# Fitting a nanobody to a Calx-beta domain

The starting design is a nanobody modelled with its CDR3 loop stretched along the strands of its target, a Calx-beta domain of human sodium/calcium exchanger 1. Every structure here, and every verdict on whether binding rises, falls or holds, is computed rather than measured.

Target sequence: ATVTIFDDDHAGIFTFEEPVTHVSESIGIMEVKVLRTSGARGNVIVPYKTIEGTARGGGEDFEDTCGELEFQNDEIVKTISVKVIDDEEYEKNKTFFLEIG

Starting binder: EVQVVESGGGLVQPGGSLRLSCAASGFTFPFSDYDVAWYRQAPGNQHERVAIIEADGETEYRDSVKGRFTISRDNAKNTGYLQMNSLKSEDTAVYYCATWLASPDYAVGPLPYWGQGTQVTVSS

Predicted complex (target, then binder):
Amino acid sequence: ATVTIFDDDHAGIFTFEEPVTHVSESIGIMEVKVLRTSGARGNVIVPYKTIEGTARGGGEDFEDTCGELEFQNDEIVKTISVKVIDDEEYEKNKTFFLEIG
Amino acid sequence: EVQVVESGGGLVQPGGSLRLSCAASGFTFPFSDYDVAWYRQAPGNQHERVAIIEADGETEYRDSVKGRFTISRDNAKNTGYLQMNSLKSEDTAVYYCATWLASPDYAVGPLPYWGQGTQVTVSS
């Protein structure tokens, strides 16, 4: 009988490692992991971009970032890097989002 | 899971008004703990944030809509609103409502929950 391993037959499902990542504004560059689960077949390009929430892009609270992650065959994790801005004041509720796919 | 449904769009003449509604449901926490924002997207462009009303009631607007648009919320009805006055042709776009649990600290999350959007067309 031929056994089809689901991980081998599917390009995978791409998700973030954590639903929300909390960072200090002094971190400078934050890194967010994107996981490939339920399959790792083939080379897949996963586009991503930042979206403003309460945090403003354009270099005010973070730098607008867009790009592509290229997962090679059998790669299961890659990282998005986003520059965050340290403005030295106490910050409340500075949220922005990453879209993948 | 959190879901939002936008409504209230339509075709209006320049100078006209529309009121958009954002009905939200599926929360783990009371809606009063959530930030609410409106975004818009014209063809060929990325989403841009139009207005936000935070869980604590603070508001912020994109410069191009200040004085013309007013964001508000009714926490008892789990609903956000965007009153759009003095509409201009450049306001033409699909408008999306998004909501997310407010964070006390600097945070990055996955894409917010938003619906299919409601079309606003300003044309003479």
């Amino acid at each position: 009988a031929t056994v089809t391993i689901f991980d081998d037959d599917h390009a995978g499902i791409f998700t973030f490692e954590e639903p929300v990542t909390h960072v200090s504004e002094s971190i400078g560059i934050m890194e967010v992991k994107v996981l490939r689960t339920s399959g790792a077949r083939g080379n897949v390009i996963v586009p991503y971009k930042t979206i403003e929430g309460t945090a403003r892009g354009g270099g005010e609270d973070f730098e607008d970032t867009c790009g592509e992650l290229e997962f090679q065959n059998d790669e299961i994790v890659k990282t998005i890097s986003v520059k965050v801005i340290d403005d030295e004041e106490y910050e409340k509720n500075k949220t922005f989002f990453l879209e993948i796919g | 899971e959190v879901q939002v449904v936008e409504s209230g769009g339509g075709l209006v003449q320049p100078g006209g008004s529309l009121r958009l509604s954002c009905a939200a449901s599926g929360f783990t926490f009371p809606f009063s703990d959530y930030d609410v924002a409106w975004y818009r997207q014209a063809p060929g462009n990325q989403h841009e944030r139009v207005a936000i009303i935070e869980a604590d009631g603070e508001t912020e607007y994109r410069d191009s809509v200040k004085g013309r648009f007013t964001i508000s919320r009714d926490n008892a009805k789990n609903t956000g609103y965007l009153q759009m006055n003095s509409l201009k042709s450049e306001d033409t776009a699909v408008y999306y409502c998004a909501t997310w649990l407010a964070s006390p600290d600097y945070a990055v999350g996955p894409l917010p929950y938003w619906g299919q959007g409601t079309q606003v067309t300003v044309s003479s």

Numbering runs sequentially along each chain rather than by an antibody scheme. Binder residues Tyr106 to Gly109 form backbone hydrogen bonds with target Thr21 and Val23 on one side and Lys94, Phe96 and Leu98 on the other. The binder's Trp100 and Pro112 rest on target Phe97, while its framework and CDR2 meet the target between Ile51 and Arg56. Each round makes substitutions in the current lead, the best binder so far.

## Round 1: Gly109 to Trp

Binder Gly109 touches the target only through backbone bonds to Phe96 and Leu98. Trp, placed in the current lead, leaves predicted binding where it was.

The ring reaches target Val20 and Phe97, but the bond to Phe96 disappears, so gain and loss may cancel.

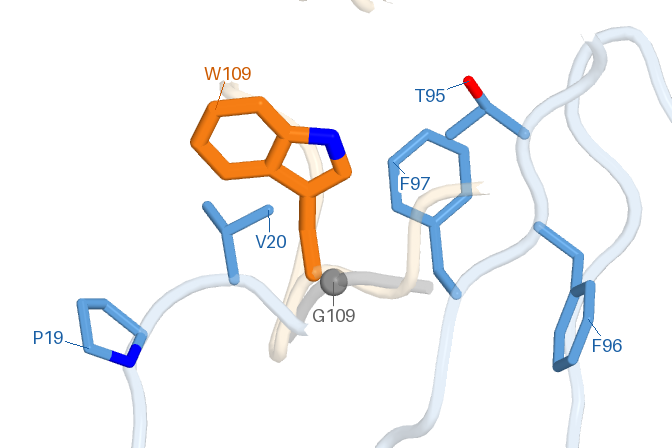
Gly109 to Trp, old residue in gray and new in orange, with target residues including Val20, Phe96 and Phe97 in blue. These views use one predicted model apiece and draw its polar contacts as dashes; the description keeps to bonds found in a majority of the models.

## Round 2: Glu54 to Gln, Ser103 to Tyr, Val108 to Gln

Binder Glu54 touches target Thr54, Ser103 bonds through its backbone to target Asn93, and Val108 nestles among target Met30, Phe96 and Leu98. Bearing these substitutions, the binder is predicted to bind with unchanged strength.

The pose shifts, and although Gln54 keeps its contact, neither Tyr103 nor Gln108 finds a stable partner. The contacts do not explain why this costs so little.

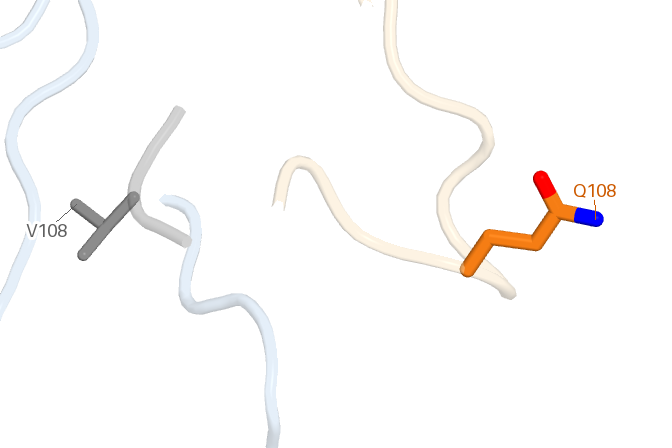
Val108 to Gln, with the old binder superimposed on the new pose and no target residue near enough to draw.

## Round 3: Ala107 to Val, Gly109 to Ile, Pro110 to Gly

Binder Ala107 and Gly109 pair with the target backbone, and Pro110 leans on target Phe16 and Pro19. Under these substitutions, computed binding is unaffected.

Val107 and Ile109 both reach target Val20, while Gly110 trades proline's packing for a backbone bond to target Pro19. Opposing effects could be hidden here.

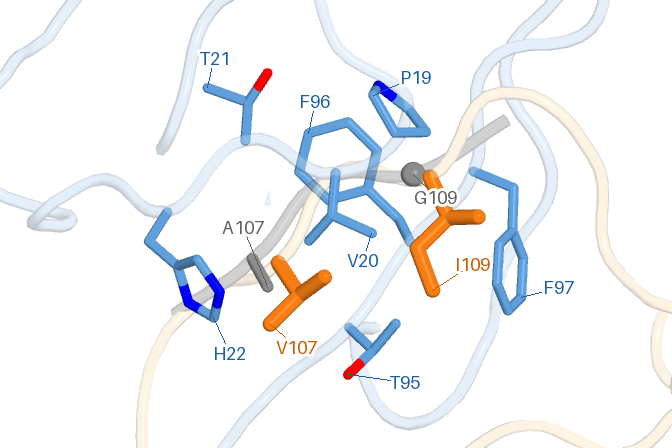
Ala107 to Val and Gly109 to Ile beside target Val20, His22 and Phe97.

## Round 4: Tyr106 to Asp

Binder Tyr106 occupies a pocket lined by target Val23, Val84, Lys94 and Phe96. Modeling suggests that the binder retains its affinity with Asp.

Asp106 gives up the ring's packing but keeps the backbone bond to target Val23. New salt bridges elsewhere, to target Glu52 and Arg56, may compensate.

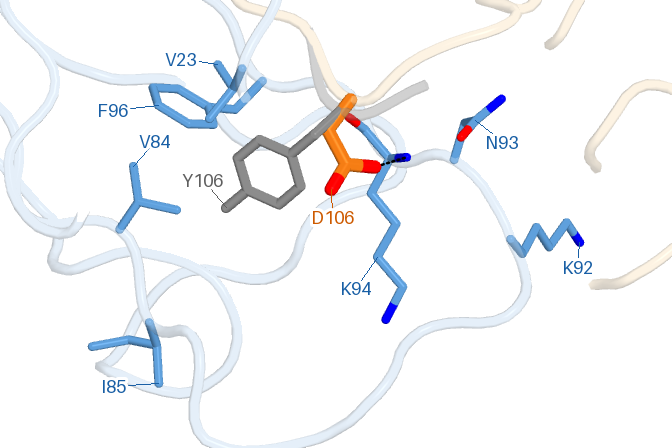
Tyr106 to Asp among target Val23, Val84, Lys94 and Phe96.

## Round 5: Asp105 to Ser

Binder Asp105 only grazes target Asn93 and Lys94. Putting Ser here leaves predicted binding about level.

Ser105 hydrogen-bonds to target His22 while the bonds around target Asn93 rearrange, apparently an even exchange.

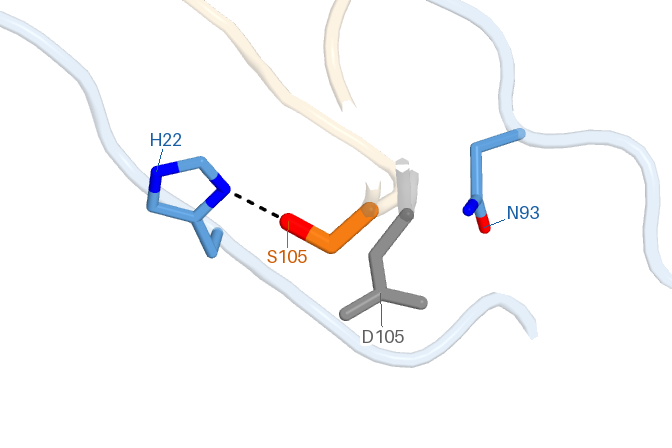
Asp105 to Ser near target His22 and Asn93.

## Round 6: Ser103 to Asn

Binder Ser103 reaches target Asn93 through its backbone. Bearing Asn, the binder is expected to bind about as strongly.

Asn103 merely brushes target Thr95, and binder Pro104 takes over the bond to target Asn93, which may preserve the balance. The starting design is still the current lead.

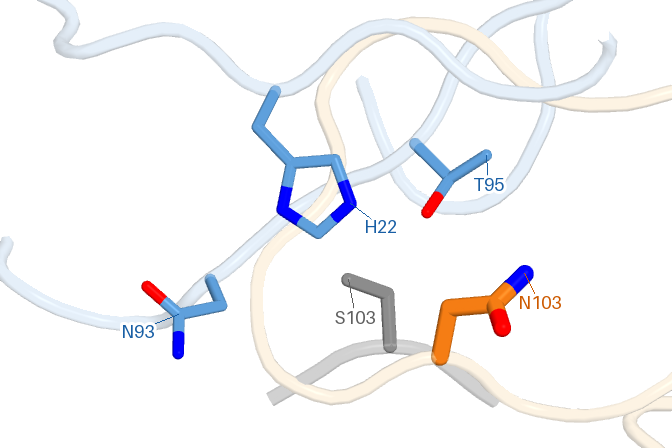
Ser103 to Asn near target His22, Asn93 and Thr95.

## Round 7: Gly109 to Met

Binder Gly109 pairs with target Phe96 and Leu98 but has no side chain to offer. Under the Met substitution, predicted binding is better, and this becomes the current lead.

Met109 covers target Val20, Thr95 and Phe97 while keeping both backbone bonds. Its flexible, unbranched chain probably fits more easily than bulky Trp or branched Ile, although Ile appears only alongside other substitutions.

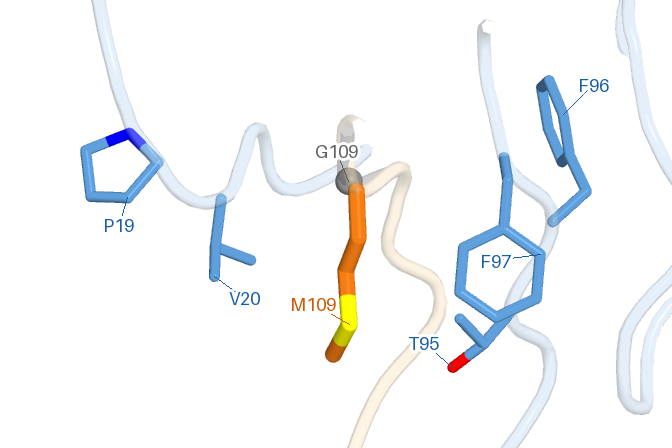
Gly109 to Met beside target Val20, Thr95 and Phe97.

## Round 8: Trp100 to Tyr, Tyr106 to Gln, Val108 to Trp

Binder Trp100 lies against target Gly53, Thr95 and Phe97, Tyr106 fills its pocket, and Val108 meets target Met30, Phe96 and Leu98. Modeling suggests a large loss of affinity.

No reliable bound arrangement emerges, so the new contacts are unknown. Trp may be too large for valine's space, but any of the substitutions could contribute.

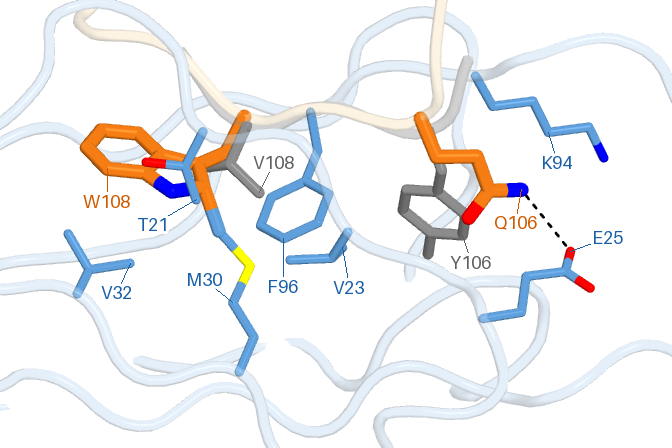
Tyr106 to Gln and Val108 to Trp with target Val23, Met30 and Phe96.

## Round 9: Pro104 to Tyr, Asp105 to Gly, Leu111 to Ser

Binder Pro104 skims target Lys92 and Asn93, Asp105 now bonds to target His22, and Leu111 touches target Glu99. Placed in the current lead, the substitutions shift predicted binding favorably, and all are carried forward.

Gly105 pairs with the backbone of target Lys92 and Lys94, Ser111 hydrogen-bonds to target Glu99, and Tyr104 makes little contact. Glycine's flexibility may extend the pairing, and a hydroxyl plausibly suits a carboxylate better than leucine does, but neither effect is isolated.

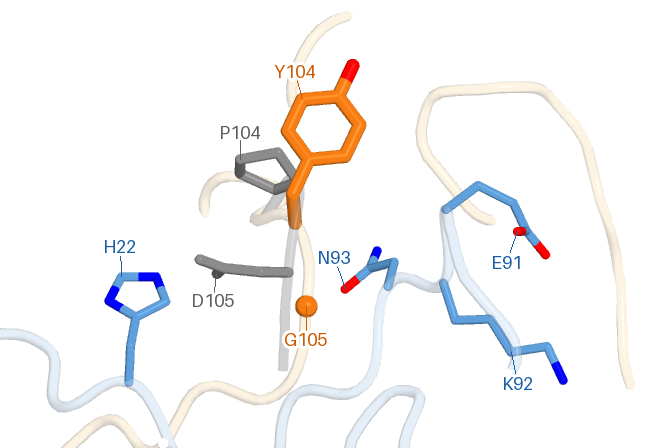
Asp105 to Gly and Pro104 to Tyr near target His22, Lys92 and Asn93.

## Round 10: Ser103 to Tyr

Binder Ser103 now hydrogen-bonds to target His22. With Tyr, the binder's predicted binding strength is unchanged.

The ring lies on target Val20 and His22, seemingly replacing the bond with packing of similar worth. Ser stays.

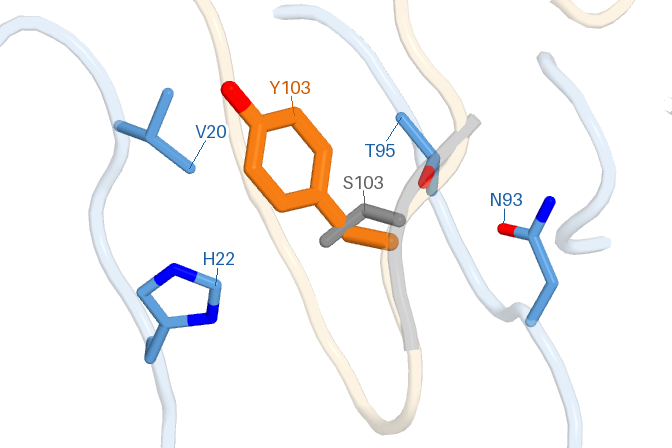
Ser103 to Tyr beside target Val20 and His22.

## Round 11: Ser103 to Tyr, Tyr106 to Phe, Pro110 to Gly

Binder Ser103 bonds to target His22, Tyr106 bonds from its pocket to the backbone of target Asp61 and Ile85, and Pro110 touches target Phe16. Under these substitutions, computed binding is better, giving a new current lead.

Phe106 fills the pocket without a hydroxyl, Gly110 pairs with the backbone of target Glu99, and Tyr103 makes only glancing contacts. Since Tyr103 alone is neutral, the gain probably involves Phe106, Gly110 or the combination.

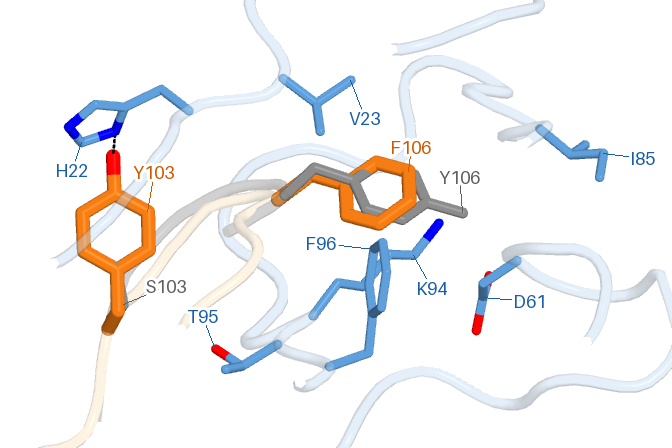
Tyr106 to Phe and Ser103 to Tyr with target His22, Val23, Asp61 and Phe96.

## Round 12: Trp100 to Gln, Ser111 to Leu, Pro112 to His

Binder Trp100 and Pro112 both press on target Phe97, and Ser111 bonds to target Glu99. Modeling suggests that the binder loses much of its affinity.

The variant cannot be placed with confidence. Removing nonpolar partners of target Phe97 is a plausible cause, though there are no contacts to confirm it.

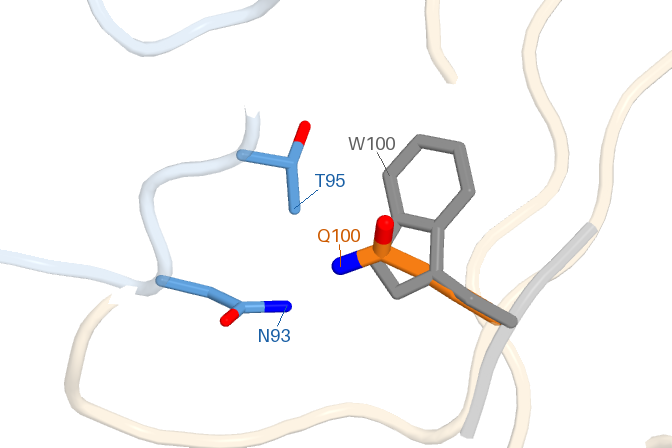
Trp100 to Gln near target Asn93 and Thr95, with the old binder superimposed on the new pose.

## Round 13: Tyr103 to Arg, Tyr104 to Pro, Met109 to Glu

Binder Tyr103 sits loosely near target His22, Tyr104 touches target Asn93, and Met109 covers target Val20, Thr95 and Phe97. In the current lead, these substitutions shift predicted binding slightly for the worse.

Arg103 reaches target Val20, the Pro104 backbone bonds to target His22, and Glu109 keeps methionine's contacts. A charge on that largely nonpolar patch may account for the small cost.

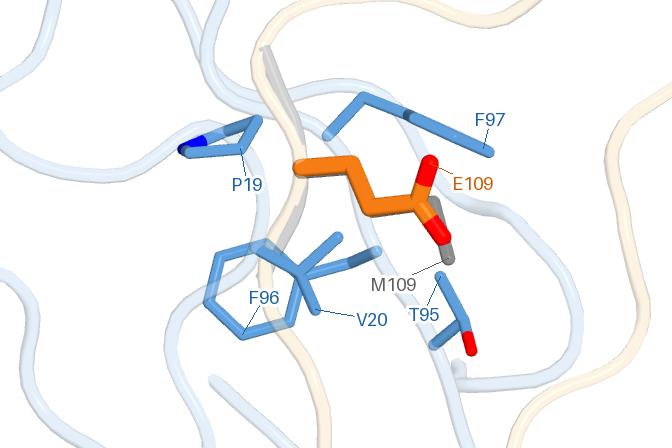
Met109 to Glu beside target Val20, Thr95 and Phe97.

## Round 14: Tyr103 to Leu, Phe106 to Tyr, Val108 to Gln

Binder Tyr103 is peripheral, Phe106 holds the pocket, and Val108 pairs with target Thr21 while packing against Met30 and Phe96. Bearing these substitutions, the binder is predicted to bind far less strongly.

Leu103 stays peripheral and Tyr106 keeps the pocket, but Gln108 takes over the backbone bonds to target Phe96 and Leu98 that belong to binder Met109 in the current lead. A polar residue leaving a hydrophobic site may pull the loop out of register, although round 2 tolerates Gln108 in another background.

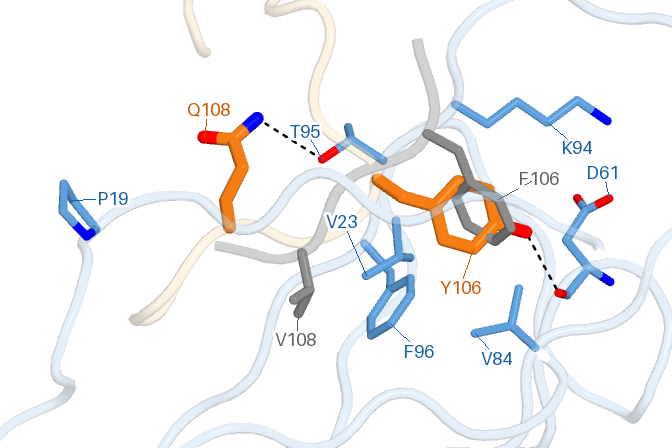
Phe106 to Tyr and Val108 to Gln with target Val23, Asp61, Thr95 and Phe96.

## Round 15: Asp35 to Gln, Tyr104 to Thr, Pro112 to Glu

Binder Asp35, in CDR1, hydrogen-bonds to target Asn93, which Tyr104 also touches, and Pro112 rests on target Phe97. Under these substitutions, predicted binding is far worse.

Gln35 moves to target Thr54, while Thr104 and Glu112 scarcely reach the target. Several neutral rounds also lose the Asp35 bond, so suspicion falls more on replacing Pro112.

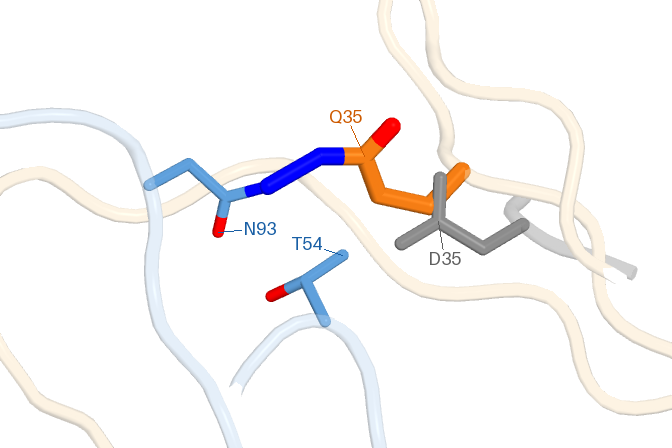
Asp35 to Gln near target Thr54 and Asn93.

## Round 16: Ala107 to Val

Binder Ala107 contributes only backbone bonds, to target Lys94 and Phe96. Modeling suggests that the binder gains affinity with Val, which joins the current lead.

Val107 keeps both bonds and adds contact with target Val20, His22 and Thr95. This packing, with valine's preference for strands, probably explains the gain. In round 3, different neighbours may mask it.

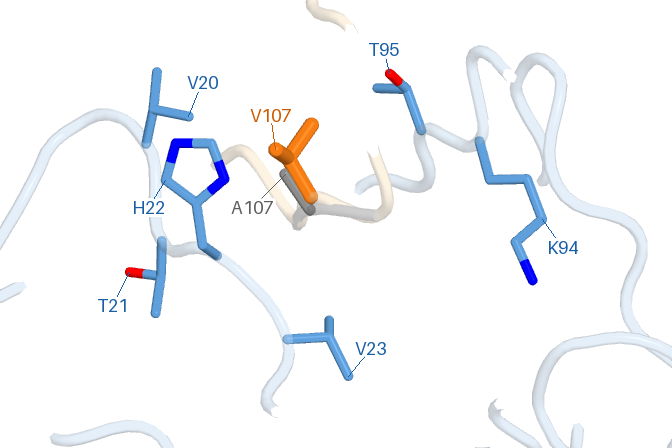
Ala107 to Val beside target Val20, His22 and Thr95.

## Round 17: Asp35 to Glu, Gly105 to Asp, Gly110 to Ala

Binder Asp35 bonds to target Asn93, Gly105 pairs with target Lys92 and Lys94, and Gly110 with target Glu99. The substitutions leave predicted binding where it was and are not kept.

Glu35 loses its bond, but Asp105 finds target His22 and Tyr90, and Ala110 finds target Phe16 and Pro19. These alternatives seem to offset the losses.

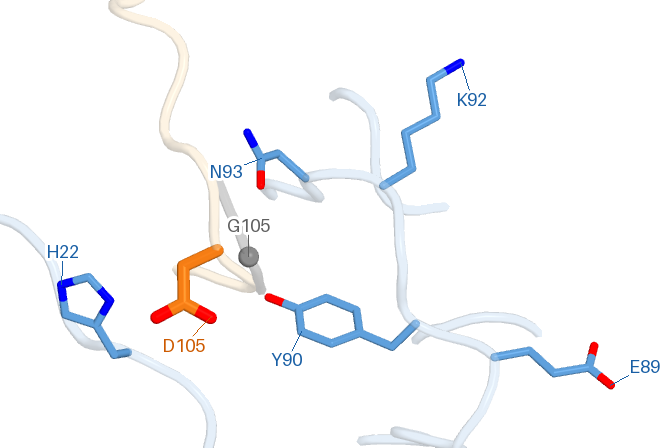
Gly105 to Asp among target His22, Tyr90, Lys92 and Asn93.

## Round 18: Tyr103 to Leu, Phe106 to His, Val108 to Met

Binder Tyr103 now touches target Val20, Phe106 fills the pocket at target Val23 and Val84, and Val108 sits against target Met30. Bearing these substitutions, the binder is expected to bind much more weakly.

Leu103 makes little contact, and the loop slips by one residue, with His106 and Met108 taking the former places of binder Val107 and Met109. The more polar ring and the longer chain may fit their original sites poorly.

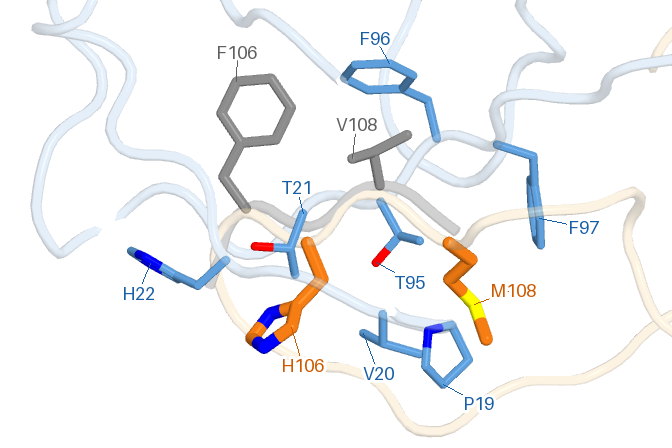
Phe106 to His and Val108 to Met with target Val20, His22, Thr95 and Phe97.

## What this target wants from a binder

The best design comes from round 16 and is predicted to bind far better than the start. It carries the new residues Tyr103, Tyr104, Gly105, Phe106, Val107, Met109, Gly110 and Ser111, and its interface is modelled with confidence.

Final binder: EVQVVESGGGLVQPGGSLRLSCAASGFTFPFSDYDVAWYRQAPGNQHERVAIIEADGETEYRDSVKGRFTISRDNAKNTGYLQMNSLKSEDTAVYYCATWLAYYGFVVMGSPYWGQGTQVTVSS

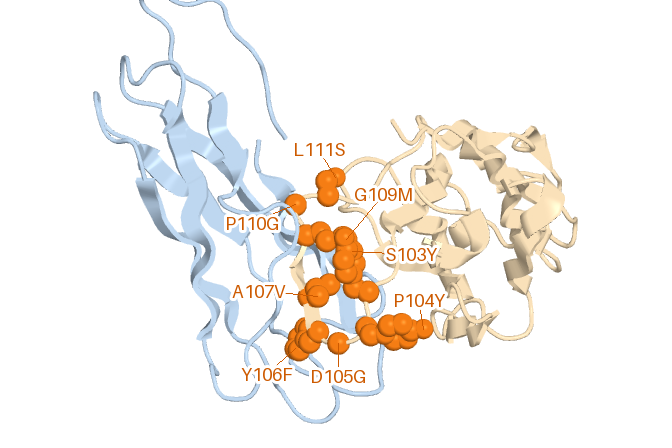
The final complex, target in pale blue and binder in pale orange, with side chains that differ from the start as orange spheres.

The predictions favor a CDR3 that pairs like a strand with the target from binder position 105 to 110. The clearest gains come from Val107 and Met109, which cover the surface around target Val20 and Thr95 without sacrificing backbone bonds. Phe106 and a compact, nonpolar Val108 appear to hold the register, although the starting design tolerates Asp106 and, in a shifted pose, Gln108.

With support only from combined substitutions, the predictions also favor flexible Gly at binder positions 105 and 110, a small hydrogen-bond donor at 111 facing target Glu99, and keeping Trp100 and Pro112 against target Phe97. Binder position 103 is permissive.

They argue mildly against a negative charge at binder position 109, and most strongly against combinations that replace Pro112 or change positions 106 and 108 together, one or the other of which accompanies every large predicted loss.